The starting design was a 64-residue minibinder with two helices and two strands, and it had no clearly defined position on its target, an anti-sigma factor antagonist from an Acidobacteriota bacterium. All structures and effects on binding described here were computed, and none was tested by experiment.

Target sequence: MDIAVRKSKDVTIVDFRGRLAIGVGDSVLPQIIAEILDSGGKKILLNLSEMDYIDSNGLGELVQAFRDSQRRGASLRLLKPQDRVTKTLRLTNLLPMFQVYESEDEAMTAFAAKA

Starting binder: MSRRGILIRFDEYADLDPREAERAFRRFLRRHGVSPEKQRRALRVFRAYLRDRGDPLFFYAALA

Backbone model:
């Protein structure tokens, strides 16, 4: 897996590529989110368009990243989860926890409305 | 940092001119055994940083 972090206006965008699973960069996603929060990030968009797999360990890391953001007064939201990832979130009853967008523009508009 | 990976903070290159920064970044990627595919992705993101110096911020690559 690899992760790129960029900004667009006051939104920090996390471009994730590959698998979020046991034995693949364990705890890296929560650590990246913690680094953003420590730098004062309040609006975090996790781009899942290139995440092609998630397991139970990966679900735990995603939930941890969301809850850590919430505790720090930040909003972590999802962009373009692939069908497999969306299905996994739905089947585990985690999908309602997240705000999900189908385009970066849609997400940026939604973040601006709540600023 | 993380197990079996590297985290690269682009602000570590802030004081270098763009050409020197890119050479140093390529050398760093090679030294740490980053795959050719991930090197290409990392360089694309790093060149965007060199143009805009505040976006993007950093890159993580798993090495396994």
């Amino acid at each position: 897996m690899d992760i790129a972090v960029r900004k667009s206006k006051d939104v920090t965008i996390v471009d994730f590529r590959g698998r979020l699973a046991i034995g693949v960069g364990d705890s890296v996603l929560p650590q990246i989110i913690a680094e953003i929060l420590d730098s004062g990030g309040k609006k975090i968009l996790l781009n899942l368009s290139e995440m092609d797999y998630i397991d139970s360990n990966g679900l735990g890391e995603l939930v941890q990243a969301f809850r850590d953001s919430q505790r720090r007064g930040a909003s972590l939201r999802l962009l373009k989860p692939q069908d497999r990832v969306t299905k996994t979130l739905r089947l585990t009853n985690l999908l309602p926890m997240f705000q999900v967008y189908e385009s970066e523009d849609e997400a940026m508009t939604a973040f601006a409305a709540k600023a | 940092m993380s197990r079996r990976g590297i985290l690269i903070r682009f602000d570590e290159y802030a004081d270098l001119d763009p050409r020197e920064a890119e050479r140093a970044f390529r050398r760093f990627l090679r030294r740490h055994g980053v795959s050719p595919e991930k090197q290409r992705r990392a360089l694309r993101v790093f060149r965007a940083y060199l143009r805009d110096r505040g976006d993007p911020l950093f890159f993580y690559a798993a090495l396994a």

Each trial added one or more mutations to the incumbent, meaning the best design so far, and was judged against it.

## Trial 1: R41L and D55S

R41L, in the binder's second helix, and D55S, in the loop before its second strand, were together expected to reduce affinity. Each removed a charge, but neither this variant nor its parent could be placed reliably on the target, so there were no contacts to explain the difference. The starting design remained the incumbent.

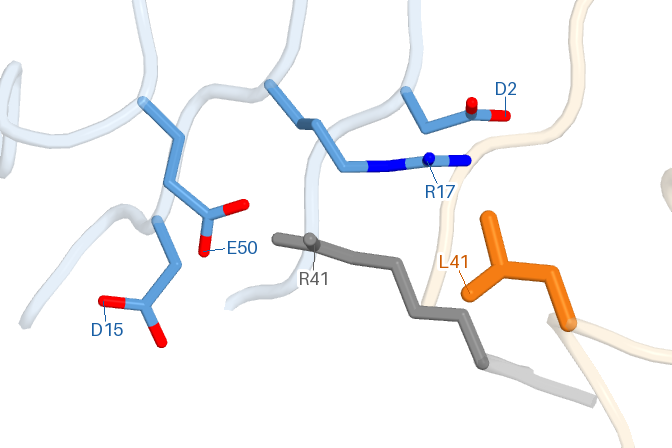
R41L near target Asp2, Asp15, Arg17 and Glu50, with the old side chain in gray, the new one in orange and target residues in blue. Only one of the repeated predictions is pictured each time, with dashes for its possible hydrogen bonds; some don't hold up in repeat predictions, and the text doesn't count them.

## Trial 2: P56V

P56V, in the same loop, was predicted to be beneficial and was carried forward. The binder now took up a defined position, with Val56 resting against target Arg6 and the neighboring second strand paired with the target strand that carries Val5. Proline restricts the backbone and has no amide hydrogen, so replacing it may have eased the chain into this pairing.

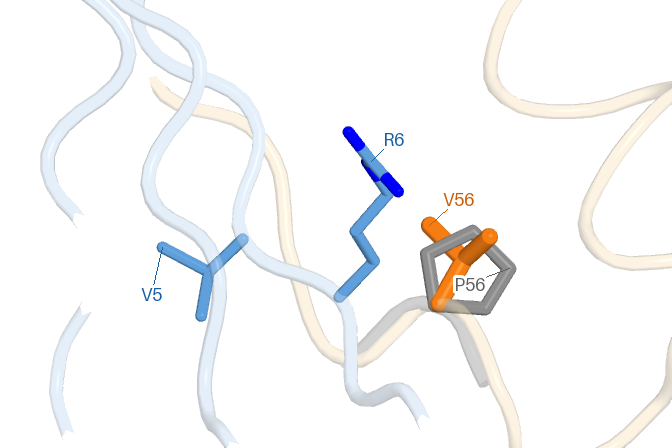
P56V beside target Val5 and Arg6.

## Trial 3: R41W and A61I

Combining R41W in the second helix with A61I in the second strand made the design less likely to bind, by the model, and both were dropped. Binder Arg41 had formed a salt bridge with target Asp2 while lying close to the like-charged Arg17, and Ala61 had only grazed target Met1 and Asp2. With the two larger hydrophobic residues in place, the binder's position became uncertain again.

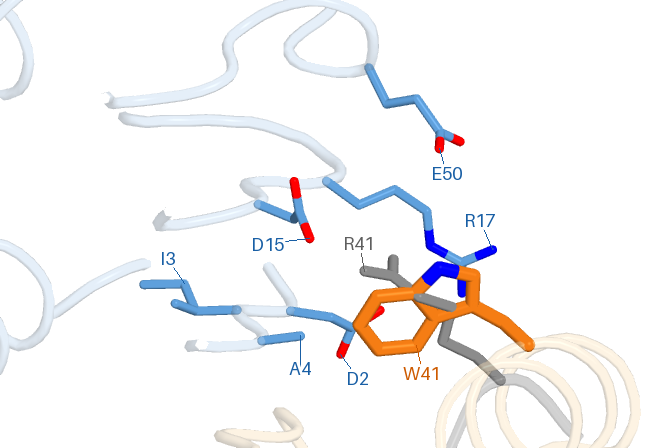
R41W among target Asp2, Ile3, Ala4, Asp15, Arg17 and Glu50.

## Trial 4: R3I, K38R, F59Y and A61D

The calculation disfavored the set R3I, K38R, F59Y and A61D, leaving the incumbent unchanged. Binder Arg3 had made no lasting contact, Lys38 and Ala61 had brushed target Met1 and Asp2, and Phe59 had leaned on target Asp2 and Ala4. The variant had no dependable placement. An aspartate at 61 might have been repelled by target Asp2, but any of these mutations could have contributed.

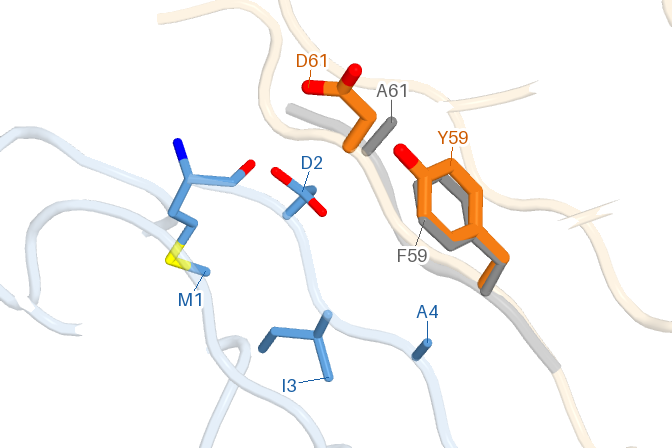
F59Y and A61D alongside target Met1, Asp2, Ile3 and Ala4.

## Trial 5: D55S, L57D, F58L and A61I

D55S, L57D, F58L and A61I, in and just before the second strand, were expected to enhance affinity greatly, and all four entered the incumbent. Binder Leu57 had lain against target Val5 and Lys7, whereas Asp57 formed a salt bridge with Lys7. Leu58 kept the contact Phe58 had made with Val5 but no longer reached target Ile32. Both positions retained their backbone hydrogen bonds to Val5.

Binder Ile61 made fuller contact with target Asp2, while Ser55 lost the backbone bond to Lys7. The new charge pair was a plausible source of the gain, although no mutation was tested alone.

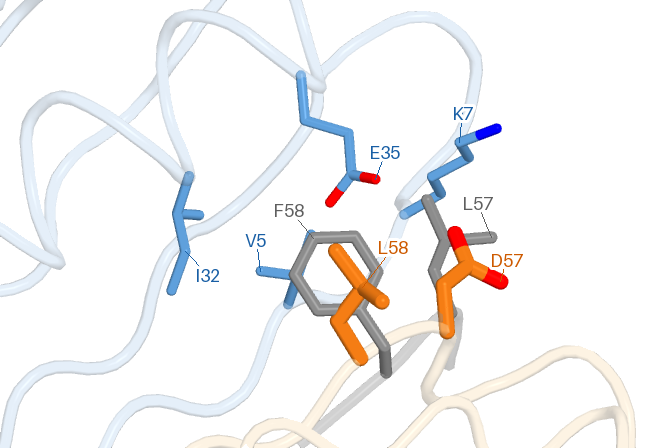
F58L and L57D with target Val5, Lys7, Ile32 and Glu35.

## Trial 6: H32F, R53P, V56P and D57E

With H32F, R53P, V56P and D57E, the design was expected to be a much weaker binder and was discarded. Binder positions 32 and 53 had no steady hold on the target before or after. The restored Pro56 sat against target Ala4, and Glu57 kept the backbone bond to Val5 but lost the salt bridge to Lys7. That loss, or the stiffness of two loop prolines, could have been responsible.

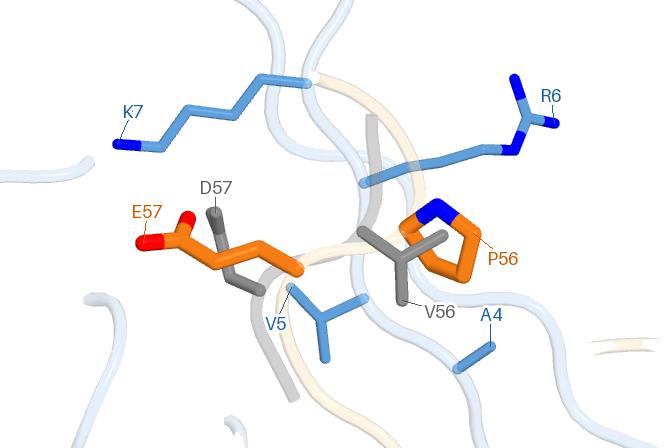
D57E and V56P next to target Ala4, Val5, Arg6 and Lys7.

## Trial 7: R41W

R41W on its own was predicted to be strongly deleterious, so the incumbent kept its arginine. Binder Trp41 covered target Asp2, Ile3 and Arg17, giving up the arginine's salt bridge to Asp2. Binder Lys38 paired with Asp2 instead, and Glu37 with Arg17. However, binder Phe59 lost its contacts with Asp2 and Ile3, suggesting that the two aromatic rings competed for the same patch.

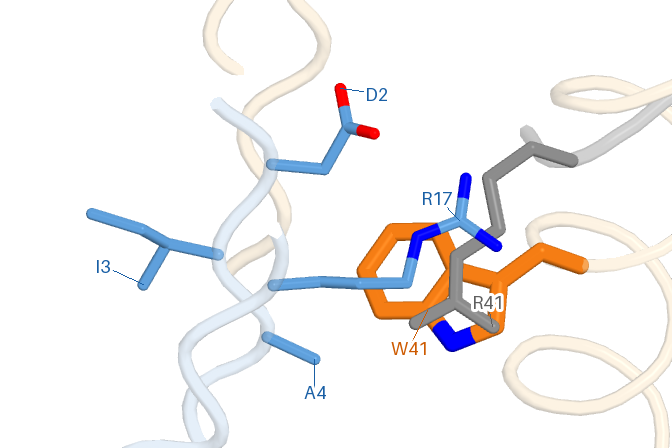
R41W over target Asp2, Ile3, Ala4 and Arg17.

## Trial 8: V45Y

The calculation favored V45Y, in the second helix, and it joined the incumbent. Binder Val45 had hardly reached target Ala4. The longer tyrosine lay against Ala4 and Asp15 and formed a hydrogen bond to Asp15, a good match for a small hydrophobic residue beside an acid. Elsewhere, salt bridges appeared from binder Glu37 to target Arg17 and from binder Arg41 to target Glu50. Binder Val56 settled against Arg6, while Ile61 eased away from Asp2.

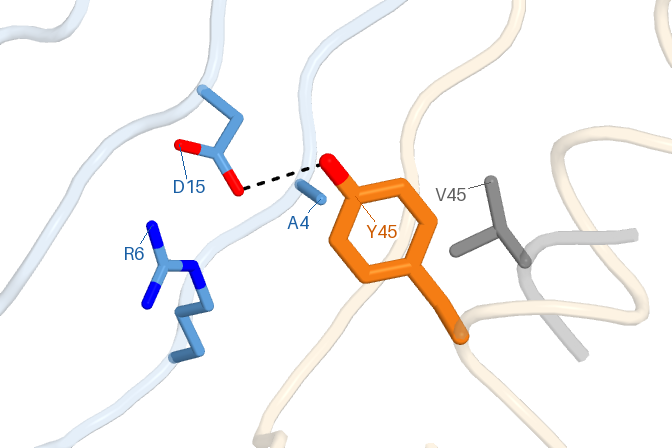
V45Y with target Ala4, Arg6 and Asp15.

## Trial 9: R41W with Tyr45 present

R41W, now alongside Tyr45, was expected to reduce affinity sharply and was not kept. Binder Trp41 spread across target Asp2, Ile3, Ala4 and Arg17, at the cost of the arginine's salt bridges to Asp2 and Glu50. Binder Lys38 and the backbone of Ala62 picked up interactions with Asp2. Once more, Phe59 lost touch with Asp2 and Ile3, consistent with crowding between the rings.

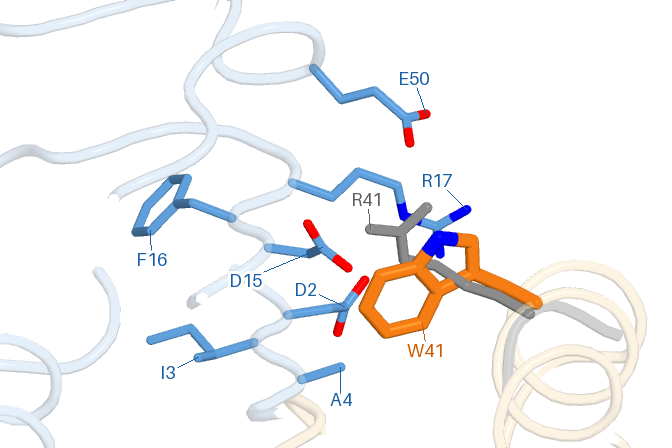
R41W surrounded by target Asp2, Ile3, Ala4, Asp15, Phe16, Arg17 and Glu50.

## Trial 10: F59V

F59V, in the second strand, made the design more likely to bind, by the model, and gave a new incumbent. Binder Phe59 had touched target Asp2, Ile3 and Ala4, while valine touched only Ala4. Binder Lys38 gained a salt bridge to Asp2, and binder Arg4 hydrogen-bonded to the backbone of target Gly23, although Arg41 lost its bridge to Glu50. Valine suits strands, and its smaller size may have let the surrounding residues fit better.

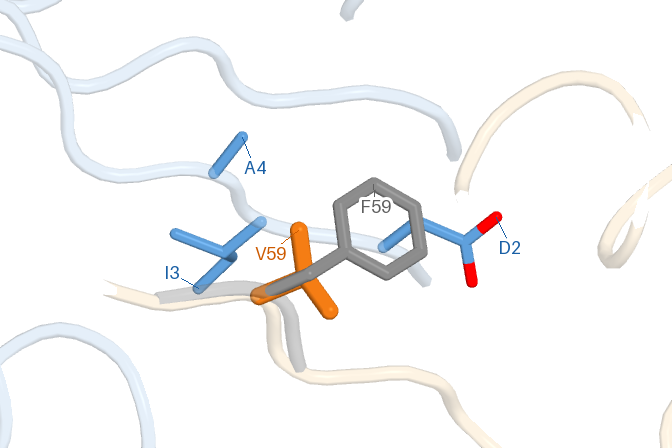
F59V facing target Asp2, Ile3 and Ala4.

## Trial 11: D57W and Y60V

The second-strand pair D57W and Y60V was strongly disfavored by the calculation and set aside. Binder Asp57 had supplied the salt bridge to target Lys7. Tyr60 had rested on target Met1 and Val28, with its backbone bonded to Ile3. After one lost its charge and the other its ring, the binder no longer had a well-defined position, though the blame could not be divided between them.

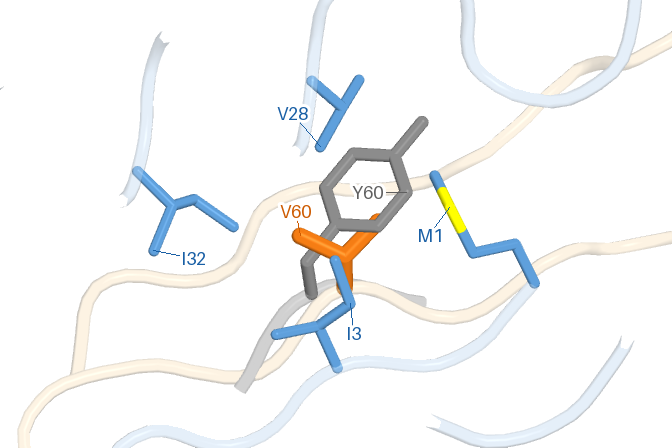
Y60V near target Met1, Ile3, Val28 and Ile32.

## Trial 12: R41W and A64Q

R41W together with A64Q, at the binder's C-terminus, was expected to enhance affinity, and both were carried forward. Binder Trp41 lay across target Asp2, Ile3, Ala4 and Arg17, trading the arginine's salt bridge for broader contact and removing a positive charge next to Arg17. Position 64 made no steady contact as either residue.

Position 59 now held valine, which plausibly left room for the tryptophan that Phe59 had not. This remained an inference, because an indirect effect of Gln64 could not be excluded.

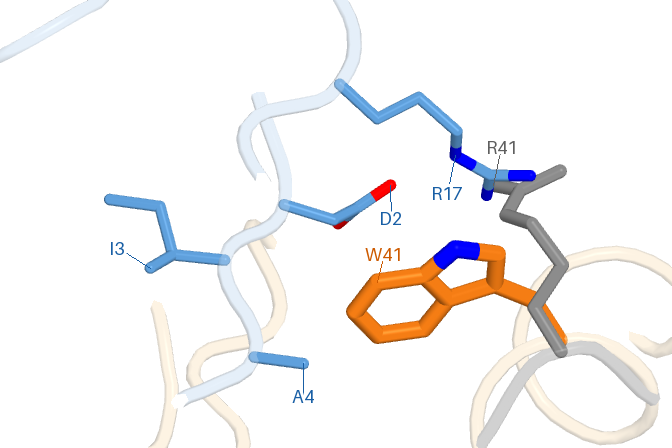
R41W against target Asp2, Ile3, Ala4 and Arg17.

## Trial 13: R9Q

R9Q, in the first strand, was predicted to be neutral, and the incumbent stood. Binder Arg9 had formed a salt bridge with target Glu35, whereas glutamine made no lasting contact. That charge pair apparently contributed little, as is common when water competes for both partners.

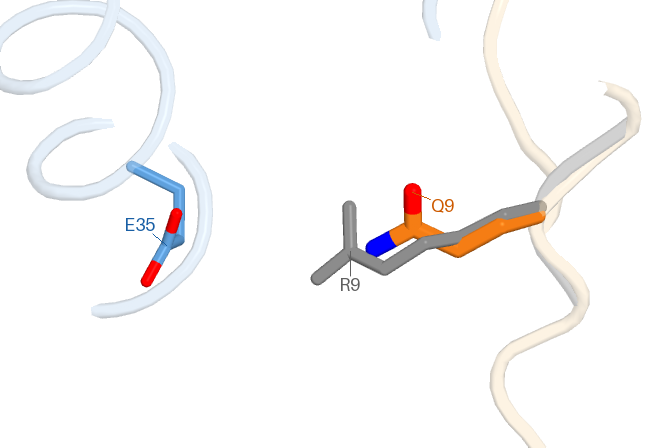
R9Q opposite target Glu35.

## Trial 14: Y45S

Y45S was expected to yield a weaker binder, so tyrosine stayed. Binder Ser45 only skimmed target Ala4 and lost both the contact and the hydrogen bond with Asp15. The nearby loop also rearranged its contacts, losing a backbone bond between binder Ser55 and target Lys7. Serine offers a hydroxyl too, but like the original valine it was probably too short for this site.

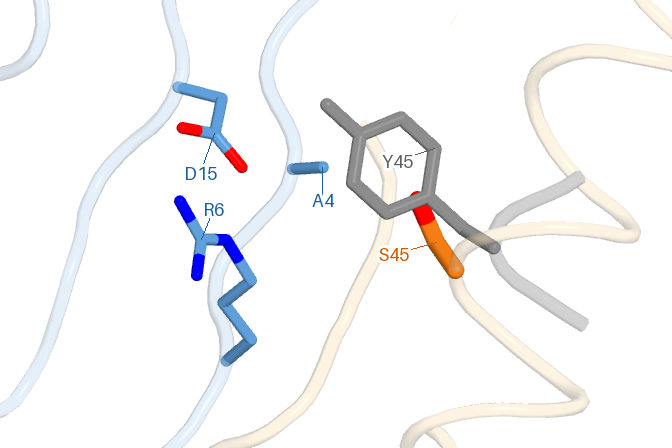
Y45S beside target Ala4, Arg6 and Asp15.

## Trial 15: E37N

E37N, in the second helix, left predicted affinity about the same and was not adopted. The salt bridge from binder Glu37 to target Arg17 became a hydrogen bond from Asn37, so a neutral polar partner seemed sufficient. A separate bridge between binder Arg4 and target Asp26 disappeared without evident cost.

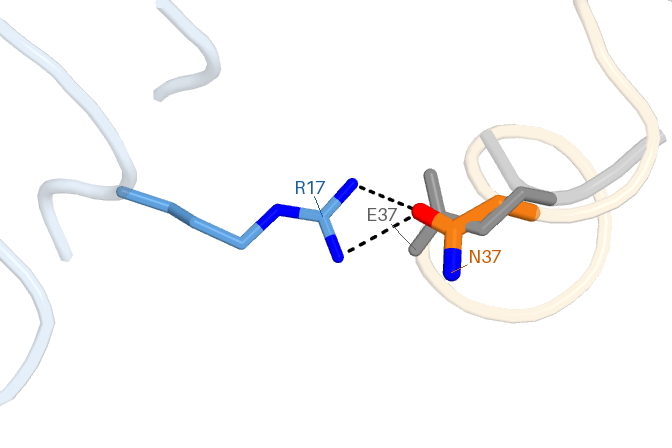
E37N next to target Arg17.

## Trial 16: I61V and A62G

The calculation was essentially indifferent to I61V and A62G, at the end of the second strand, and the incumbent was retained. Either residue at binder position 61 made only glancing contact with target Met1 and Asp2. Gly62 preserved the hydrogen bonds of Ala62 to those same residues. These bonds came from the binder's backbone, which likely explained why trimming the side chain mattered little.

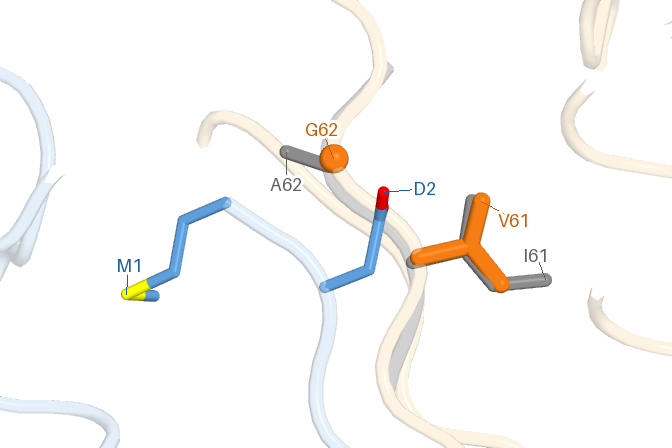
A62G and I61V alongside target Met1 and Asp2.

## Trial 17: Y45F, D57N, L58F and Y60M

Y45F, D57N, L58F and Y60M were together predicted to be highly deleterious, and none was kept. Binder Phe45 still touched target Ala4 and Asp15, and reached Arg6, but had no hydroxyl to bond with Asp15. Asn57 lost the salt bridge to target Lys7. Phe58 contacted Val5 much as leucine had, while Met60 kept target Val28 and exchanged Met1 for Ile32.

The backbone bonds at 57, 58 and 60 all survived. This pointed to side-chain chemistry, perhaps the lost polar interactions, without singling out one mutation.

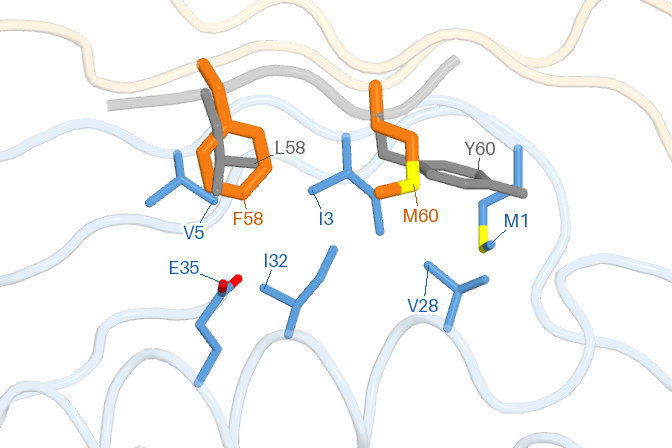
Y60M and L58F among target Met1, Ile3, Val5, Val28, Ile32 and Glu35.

## Trial 18: E37D

With E37D, the design was about as likely to bind as before, by the model, and the incumbent did not change. The shorter binder Asp37 still formed a salt bridge with target Arg17, suggesting some latitude in side-chain length. The bridge from binder Arg4 to target Asp26 again vanished with no apparent penalty.

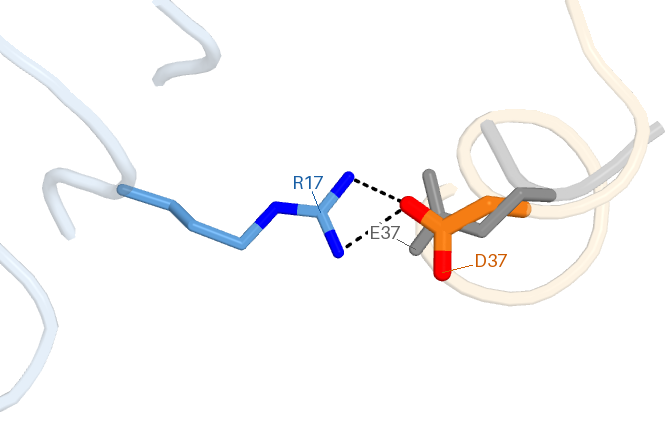
E37D facing target Arg17.

## Trial 19: W41R, G54D, D57E and I61A

W41R, G54D, D57E and I61A were jointly expected to reduce affinity and were rejected. Binder Arg41 regained its salt bridge to target Asp2, but gave up the tryptophan's contacts with Ile3 and Ala4 and again sat near the positive Arg17. Glu57 kept the bridge to target Lys7 this time. Positions 54 and 61 remained marginal, and binder Ala62 lost its hydrogen bond to Asp2. Losing the tryptophan was a reasonable explanation, though not an isolated one.

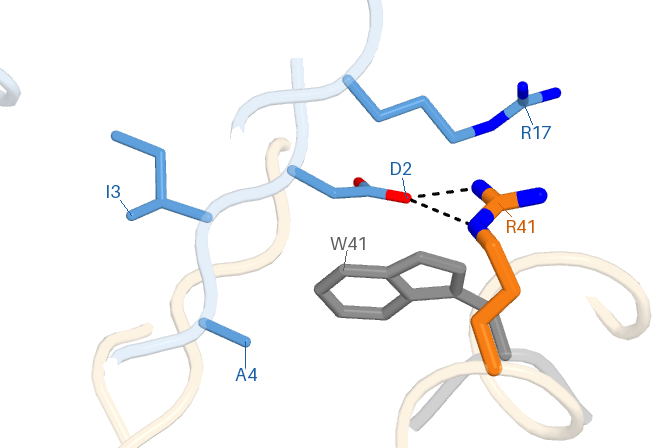
W41R with target Asp2, Ile3, Ala4 and Arg17.

## The final design

The best design overall came from trial 12. It carried R41W, V45Y, D55S, P56V, L57D, F58L, F59V, A61I and A64Q, had a confidently modeled interface, and was expected to be a far stronger binder than the starting design.

Final binder: MSRRGILIRFDEYADLDPREAERAFRRFLRRHGVSPEKQRWALRYFRAYLRDRGSVDLVYIALQ

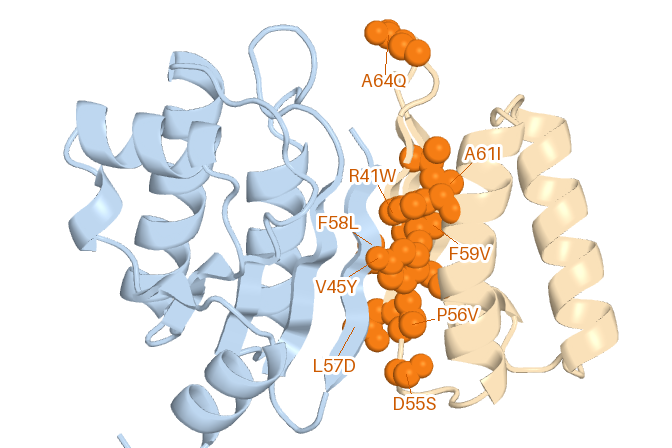
The whole final complex, with the target in pale blue, the binder in pale orange and side chains that differ from the start as orange spheres.

## What this target wants

The predictions favored a binder strand paired along target Met1 to Lys7, with backbone hydrogen bonds from binder positions 55, 57, 58, 60 and 62. Valine was preferred to proline at 56, beside target Arg6, and to phenylalanine at 59, over Ala4. The best designs also had aspartate at 57 facing Lys7, leucine at 58 against Val5, and tyrosine at 60 against Met1 and Val28, although those positions were only varied in combinations.

On the second helix, the calculation favored tyrosine at 45, long enough to cover target Ala4 and hydrogen-bond to Asp15. Tryptophan at 41, spanning target Asp2 to Ala4 and Arg17, was favored only in the design with Val59 and Gln64, where binder Lys38 supplied a salt bridge to Asp2. Binder positions 9, 37, 61 and 62 tolerated the modest changes tried.

The predictions argued against pairing Trp41 with Phe59, placing a short side chain at 45, or returning proline to 56. They also cautioned against combinations that removed the acid at 57 together with the tyrosine at 60.